Design review of a nanobody against CusF

A methionine on a β-strand, set in a methionine-rich stretch of chain, was the most distinctive residue of this site. The target was the Cu/Ag efflux protein CusF from Roseiarcus, and the binder was a 123-residue nanobody. Nothing here was measured: the structures were predicted, and every effect was judged from the computed interface. Residues are numbered sequentially along each chain, not by an antibody scheme.

Target sequence: MRRLRPVAMAIVALGLATSLAGGQEATSGIFAGHGRVEAVAPGTGALTIVHDDIEGFMPAMEMMYKVKTPDLSRDLRPGDAIDFKIDASTYTVIQVTRVLGAK

Starting nanobody: QVQLVESGGGLAKPGGSLRLSCVATGTVSNIFLMGWYRQAPGKDRELVAEIFGRSRINYADSVKGRFTISRDDAKNAVYLQMSDLKSEDTAVYYCNIRMQSLVGGILDIGGYWGQGTRVTVSS

Modelled complex:
Amino acid sequence: MRRLRPVAMAIVALGLATSLAGGQEATSGIFAGHGRVEAVAPGTGALTIVHDDIEGFMPAMEMMYKVKTPDLSRDLRPGDAIDFKIDASTYTVIQVTRVLGAK
Amino acid sequence: QVQLVESGGGLAKPGGSLRLSCVATGTVSNIFLMGWYRQAPGKDRELVAEIFGRSRINYADSVKGRFTISRDDAKNAVYLQMSDLKSEDTAVYYCNIRMQSLVGGILDIGGYWGQGTRVTVSS
Repeated sequence: MRRLRPVAMAIVALGLATSLAGGQEATSGIFAGHGRVEAVAPGTGALTIVHDDIEGFMPAMEMMYKVKTPDLSRDLRPGDAIDFKIDASTYTVIQVTRVLGAK
Repeated sequence: QVQLVESGGGLAKPGGSLRLSCVATGTVSNIFLMGWYRQAPGKDRELVAEIFGRSRINYADSVKGRFTISRDDAKNAVYLQMSDLKSEDTAVYYCNIRMQSLVGGILDIGGYWGQGTRVTVSS
């Protein structure tokens, strides 16, 4: 079994890993989500978010995400409701807005 | 540091049932994907069933209606109830999980495989 020059064979590309029937495939693109901050990691600002279903990317669940820059999460606190945008290929929040008055 | 232990394989007759179990032990954190794969002799490993998040379940077409996947978060376990077994279900079955961990502010995502449990269906 060759390693499939992983990449080369690959396909890809678009590759969405279609060699496995019914399996989860790699996802790319920017997705919008809504959720509640569970934690903000010191230093990096990584966010733990309990969020709603993000169609095409991640079902409703608790997930940890990187932030593009630490200032995106600087003023967030556990319990804050947020709307956010995620780069699915890197699991990185690229925009976030606190939703005031929500719980 | 995470180990997956599969159990429940064995010999069955066509039409029979088996229940596979997989328990994750060690430094287990946020598991967001749990699944079962199988590999028959001379074939590529293929997805059998998976749970993505808490509720998004996929089955391979060849097992729909016969197999049921479930998870127990308190035990960090995933199960595969196999019913109406057929000779083409003969394979080594592997548990797979993907999880996140956050150590010192650094997010890591890991995938882990069990060593496999053999299922043989013969008339």

In the starting model, the nanobody's CDR3 covered target Met64 with Gln100, Leu102 and Leu107, while Ile109 reached target Tyr91. CDR1 placed Phe32 against target Met61 and Met63. CDR2 laid Phe52 over target Met58 and Pro59, and its Arg56 formed a salt bridge with target Asp53. This sequence served as the first lead, and each design was built from, and compared with, the current lead.

1. The way I see it, R56T+L107E was a predicted loss for binding. In the lead, CDR2 Arg56 had paired with target Asp53 and rested on Pro59, while CDR3 Leu107 lay across target Met64, Tyr65 and Lys66. The variant could not be placed reliably, so its contacts were unknown. Threonine cannot replace a long cationic side chain, and glutamate brings charge to a largely nonpolar contact, so either swap could have been responsible.

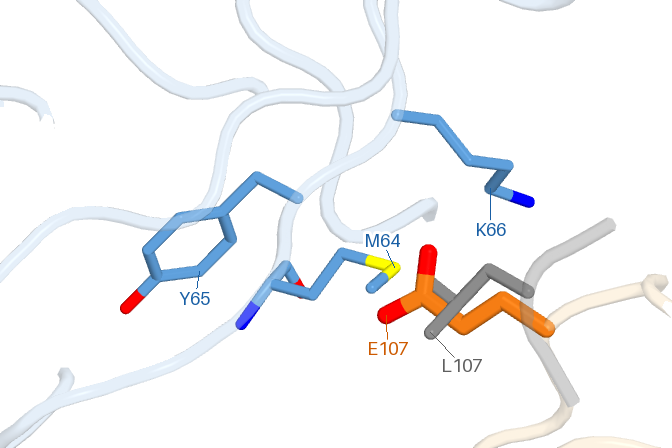
The L107E swap beside target Met64, Tyr65 and Lys66, with the old side chain gray, the new one orange and target residues blue, as in all the close-ups. Throughout, dashed lines are the polar contacts of just the one model drawn; the discussion ignores those that don't recur across predictions.

2. Following L102N+G105K, the modelled complex was less stable. Both positions were in CDR3, where Leu102 had contacted target Met64 and the Gly105 backbone had hydrogen-bonded to target Thr44. No dependable binding geometry emerged. Asparagine offers a methionine less greasy surface than leucine does, and lysine adds bulk and charge where the backbone came close to the target. The design did not separate these possible costs.

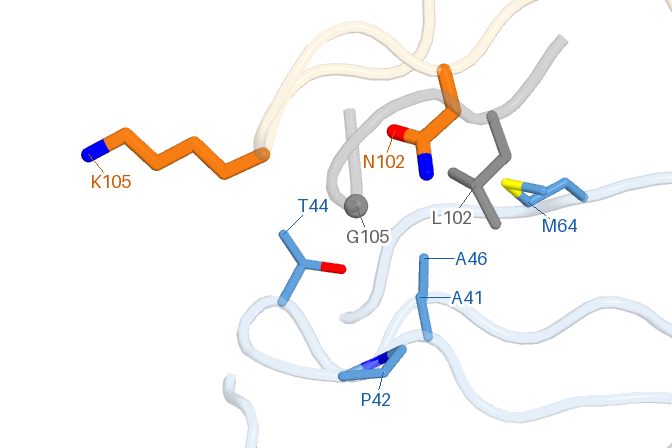
L102N+G105K with target Ala41, Pro42, Thr44, Ala46 and Met64.

3. In the N58S+L107E variant, predicted recognition of the target was poorer than in the current lead. The nanobody's Asn58, in CDR2, had made no consistent contact, which left the replacement of Leu107 as the likelier cause. The variant's placement was again uncertain. Glutamate might seem a natural partner for target Lys66, but the result suggested that covering Met64, Tyr65 and the hydrocarbon stem of that lysine mattered more.

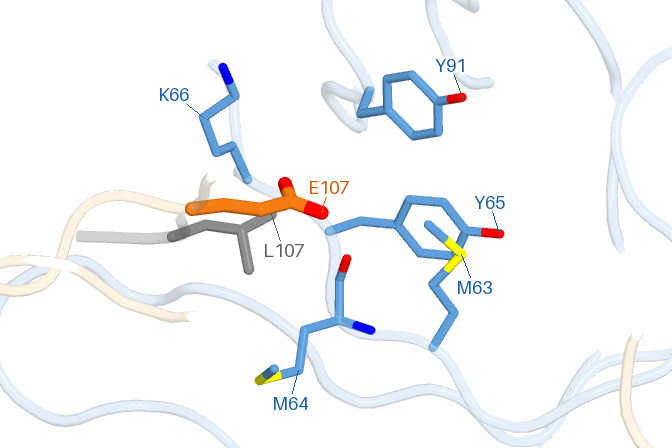
L107E near target Met63, Met64, Tyr65, Lys66 and Tyr91.

4. Computed binding under F32W+L107D was impaired, and the model settled on no trustworthy arrangement. CDR1 Phe32 had sat against target Met61 and Met63. Methionines generally welcome aromatic rings, although tryptophan needs more room. Since every design with an acid at nanobody position 107 had fared poorly, the aspartate was a sufficient suspect, and tryptophan could not be judged on its own.

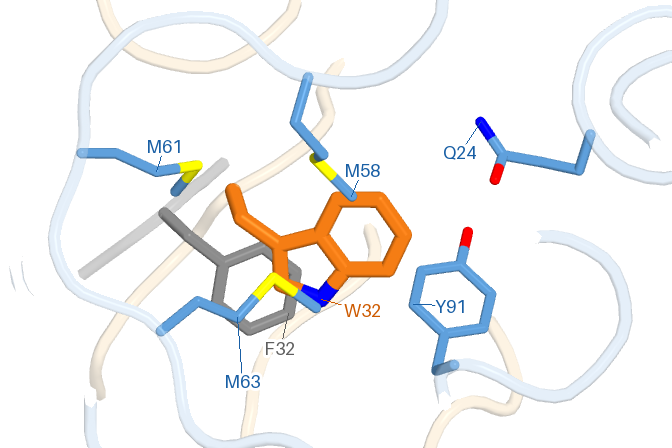
F32W among target Gln24, Met58, Met61, Met63 and Tyr91.

5. As far as predicted binding went, L107I was highly beneficial, and it became the current lead. Isoleucine kept leucine's contacts with target Met64, Tyr65 and Lys66 and added Ala46. The nanobody also shifted: its Asn30 came to rest against target Glu62, while Phe32 left target Met61 and Ile109 left target Tyr91. The β-branched side chain may have filled this nonpolar patch better in the new position, though the gain could also have come from the wider rearrangement.

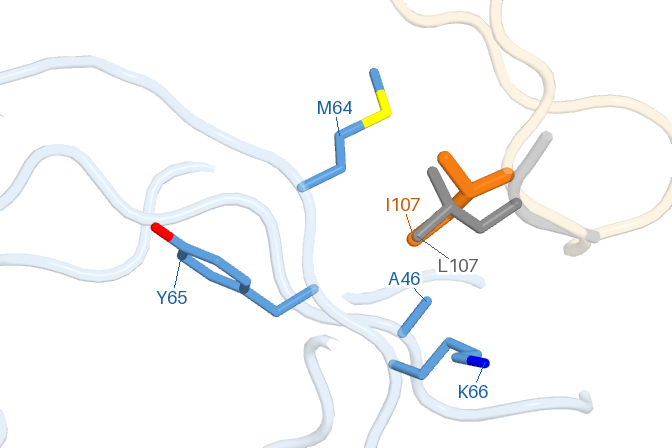
L107I against target Ala46, Met64, Tyr65 and Lys66.

6. Relative to the current lead, F52V was predicted to be strongly detrimental. CDR2 Phe52 had spanned target Met58, Pro59 and Met61, whereas the smaller valine reached only Pro59. As the nanobody moved, Asn30 lost its packing against target Glu62 and Leu102 lost target Ala41. The Phe32–Met61 and Ile109–Tyr91 contacts returned, as did the Arg56–Asp53 salt bridge, which this lead had lacked. They did not compensate, suggesting that this particular arrangement relied on the ring to cover the methionines.

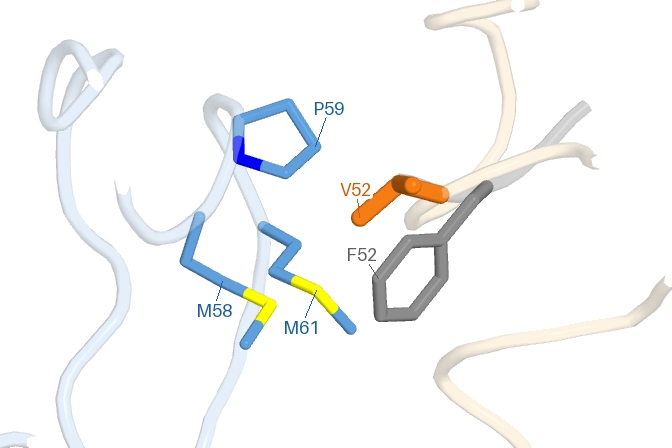
F52V beside target Met58, Pro59 and Met61.

7. The way I see it, L33K+F52K+R56Y+I106A was a large predicted loss. CDR1 Leu33 had had no regular partner on the target, and CDR3 Ile106 had only grazed target Thr44. The more direct changes were in CDR2, where lysine replaced the ring over target Met58, Pro59 and Met61, and tyrosine replaced the arginine on Pro59. A charge on that nonpolar surface was a plausible cost, but with so many swaps and no reliable structure, none could be singled out.

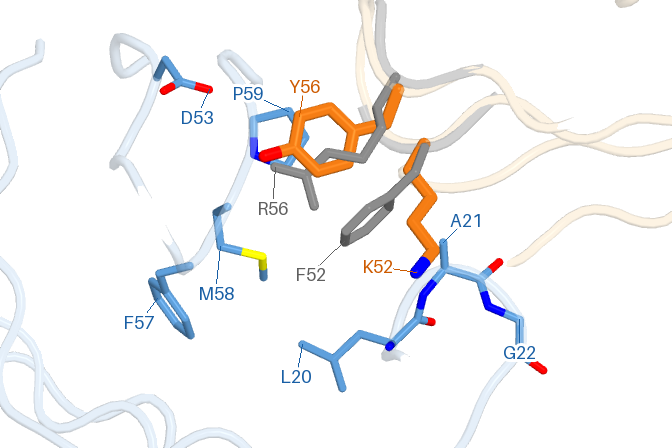
F52K+R56Y, laid onto the lead's pose, near target Leu20, Ala21, Gly22, Asp53, Phe57, Met58 and Pro59.

8. Following L33I+G105N, the complex was predicted to be less stable. Nanobody position 33 still made no steady contact. Asn105 kept the backbone hydrogen bond to target Thr44, added one to the backbone of Pro42, and leaned on Ala41 and Pro42. However, the binder shifted, and Leu102 lost target Ala41 while Asn30 lost its packing with target Glu62. The Phe32–Met61 contact and the Arg56–Asp53 salt bridge reappeared. Asparagine may have displaced useful packing, or Ile33 may have altered CDR1 from within; either way, an extra hydrogen bond did not make a better design.

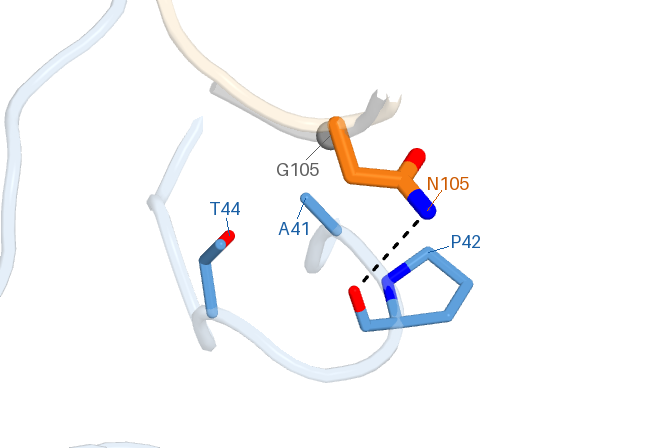
G105N with target Ala41, Pro42 and Thr44, the old binder laid onto the new pose.

9. In the L33F+R56M variant, modelled recognition was much poorer than in the current lead, and the nanobody had no well-defined placement. Arg56 had been resting on target Pro59. Methionine could in principle do the same, but it carried no charge to complement nearby Asp53. The bulkier Phe33, at a position with no steady target contact, might instead have disturbed the nanobody's own packing. The known contacts could not decide between these readings.

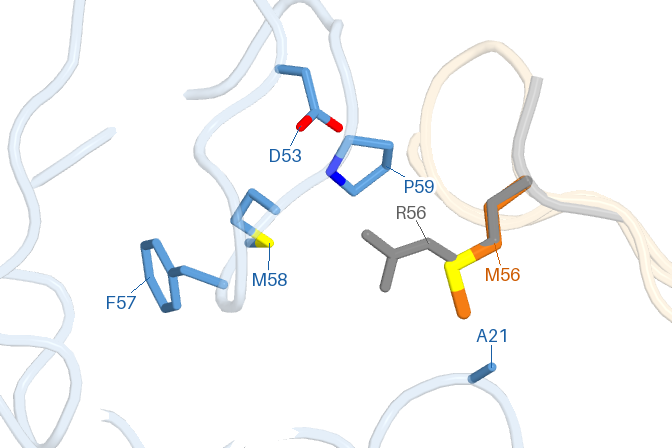
R56M, laid onto the lead's pose, near target Ala21, Asp53, Phe57, Met58 and Pro59.

10. Predicted binding under N30I+R98K was improved, and both swaps were carried into the new lead. CDR1 Asn30 had touched target Glu62 and hydrogen-bonded to its backbone. Isoleucine gave up that bond but stayed against Glu62 and reached Met64. CDR3 position 98 made no steady contact as either arginine or lysine. An accompanying shift brought CDR2 Arg54 against target Ala60 and Met61. More nonpolar cover for Met64 was a reasonable explanation, although neither swap was tested alone.

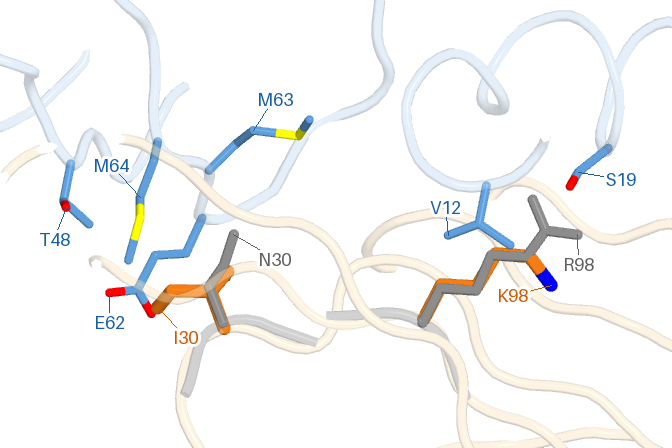
N30I+R98K with target Val12, Ser19, Thr48, Glu62, Met63 and Met64, the old binder laid onto the new pose.

11. As far as computed binding went, E50L+F52D+R54F+R56L was severely detrimental. These swaps rewrote much of CDR2. Glu50 had only brushed target Ser19 and Leu20, but Phe52 had covered target Leu20, Met58, Pro59 and Met61. Arg54 had lain against target Ala60 and Met61, with a backbone-to-backbone hydrogen bond to Ala60, and Arg56 had rested on Pro59. No credible pose remained. Putting aspartate on a greasy patch while removing both arginines near target Asp53 probably made a poor match, though the individual costs were unknown.

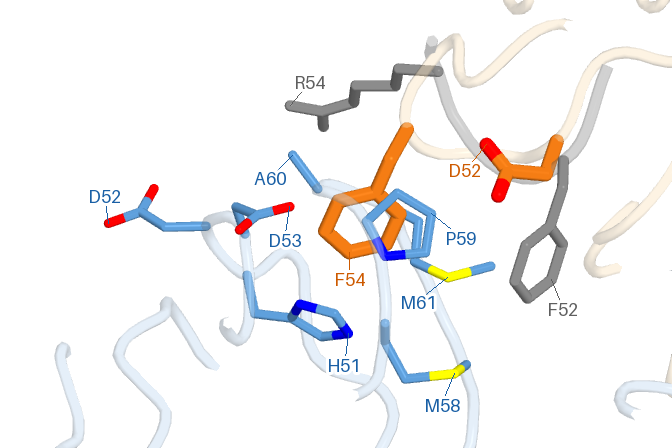
F52D+R54F, laid onto the lead's pose, near target His51, Asp52, Asp53, Met58, Pro59, Ala60 and Met61.

12. Relative to the current lead, F52V+S55D+I107L+G111D was predicted to be beneficial, and it took over as lead with all its swaps. Val52 held target Met58 and Pro59 but let go of Leu20 and Met61. The restored Leu107 kept target Met64, Tyr65 and Lys66 without Ala46. Neither CDR2 Asp55 nor CDR3 Asp111 made a steady contact. The nanobody shifted, bringing Phe32 onto target Met58 and Tyr91 and returning Ile109 to Tyr91, while Ile30 left target Glu62 and Met64 and Arg54 lost its bond to Ala60.

F52V alone had been very costly in design 6, and I107L undid the swap that had helped in design 5. Their effects therefore appeared to depend on the surrounding sequence. Phe32 may have supplied the aromatic cover for target Met58 that valine could not, but no single swap could be credited.

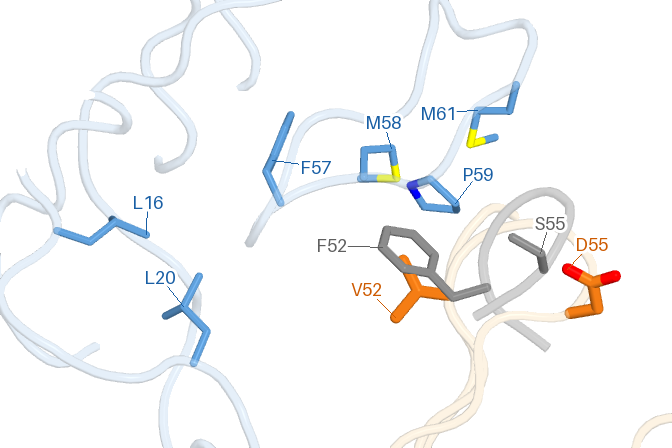
F52V+S55D near target Leu16, Leu20, Phe57, Met58, Pro59 and Met61.

13. The way I see it, V28I was a non-event for predicted binding, and the current lead was kept. This CDR1 position had no steady target contact before or after the swap, so the extra methylene presumably had nothing to engage.

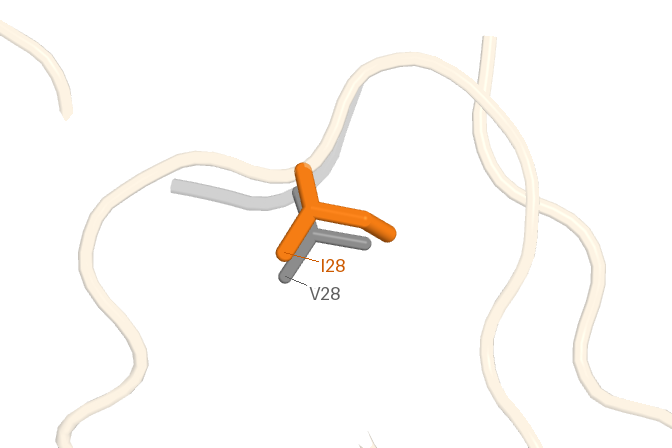
V28I, with no target residue close enough to be drawn.

14. Following I106R+L107I, the modelled complex was far less stable, and the nanobody adopted a different pose. Ile106 had lightly touched target Thr44, whereas arginine found no lasting partner. Ile107 still lay on target Met64, Tyr65 and Lys66, but lacked the Ala46 contact seen in design 5. Because isoleucine had worked at 107 earlier, Arg106 was the more obvious suspect, although the changed background might also have altered the preference at 107.

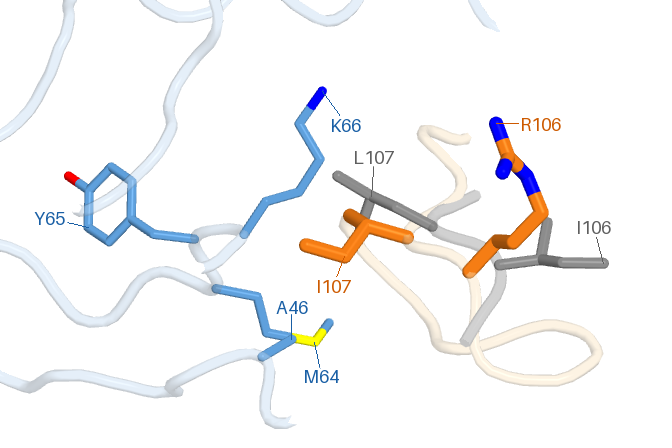
I106R+L107I near target Ala46, Met64, Tyr65 and Lys66, the old binder laid onto the new pose.

15. In the R56Y variant, predicted recognition was far poorer than in the current lead. In this lead, Arg56 both paired with target Asp53 and rested on Pro59. Tyrosine retained the proline contact but could not form the salt bridge, and the ensuing shift took Val52 off target Met58. This lone swap gave the clearest evidence for arginine here. Some earlier leads had managed without the salt bridge, so the side chain's shape and flexibility may have mattered alongside its charge.

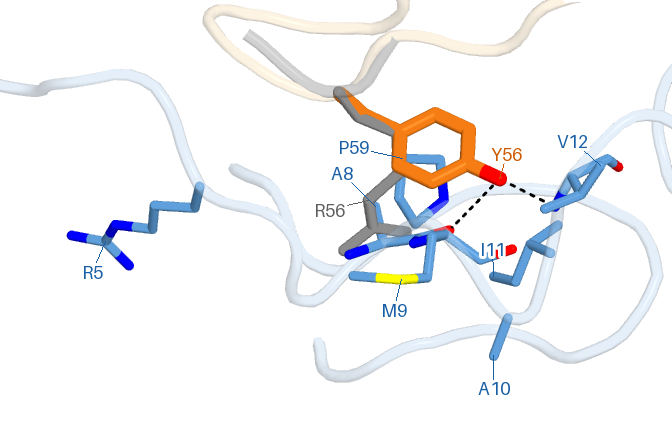
R56Y with target Arg5, Ala8, Met9, Ala10, Ile11, Val12 and Pro59, the old binder laid onto the new pose.

16. Computed binding under F32I+G105L was greatly impaired, and the nanobody sat in a different pose. Phe32 had nestled among target Met58, Met63 and Tyr91, while isoleucine merely skimmed Met61 and Glu62. Leu105 touched target Thr44 but no longer made glycine's backbone hydrogen bond to it. Losing the ring and crowding the CDR3 backbone were both plausible causes, and the design did not distinguish them.

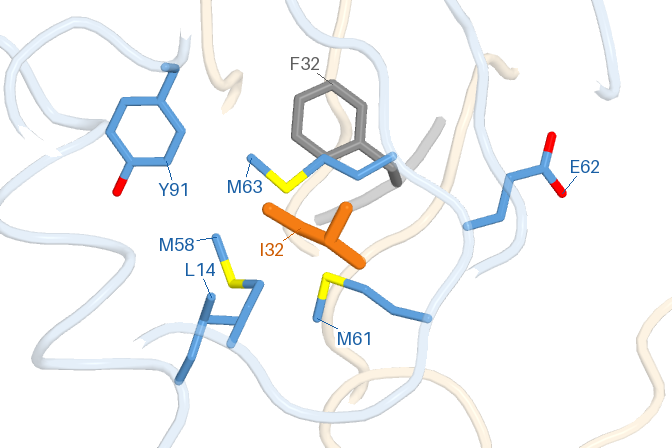
F32I with target Leu14, Met58, Met61, Glu62, Met63 and Tyr91.

The best design overall was design 12, which differed from the start by N30I+F52V+S55D+R98K+G111D. It was predicted to bind far better than the starting nanobody, with a confidently modelled interface.

Final nanobody: QVQLVESGGGLAKPGGSLRLSCVATGTVSIIFLMGWYRQAPGKDRELVAEIVGRDRINYADSVKGRFTISRDDAKNAVYLQMSDLKSEDTAVYYCNIKMQSLVGGILDIGDYWGQGTRVTVSS

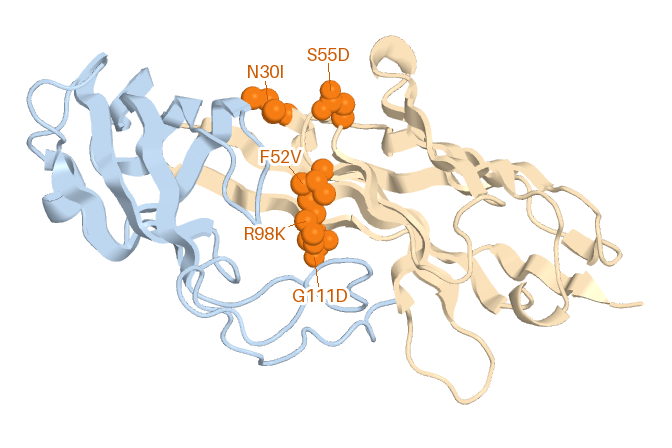
The whole final complex, with the target pale blue, the binder pale orange and the side chains that differ from the start as orange spheres.

For this target, the predictions favored nonpolar cover of the methionine-rich surface, with a few polar anchors. In CDR3, that meant leucine or isoleucine at 107 across target Met64, Tyr65 and Lys66, and Leu102 against target Ala41 and Met64. Glycine was favored at 105, where the backbone bonded to target Thr44. Gln100, bonded to the backbone of target Met64, and Ile109, against target Tyr91, also carried the final interface but were never varied. CDR1 was best served by Phe32 among target Met58, Met63 and Tyr91. CDR2 needed Arg56 by target Asp53 and Pro59, and a hydrophobic residue at 52 over Met58 and Pro59, whose best size depended on the rest of the binder.

The predictions argued against replacing Arg56, shrinking Phe52 on its own, putting charge at 52 or an acid at 107, making 102 polar, or enlarging Gly105. Most of those warnings came from combined swaps, so they are less certain than the single-swap results at 52 and 56.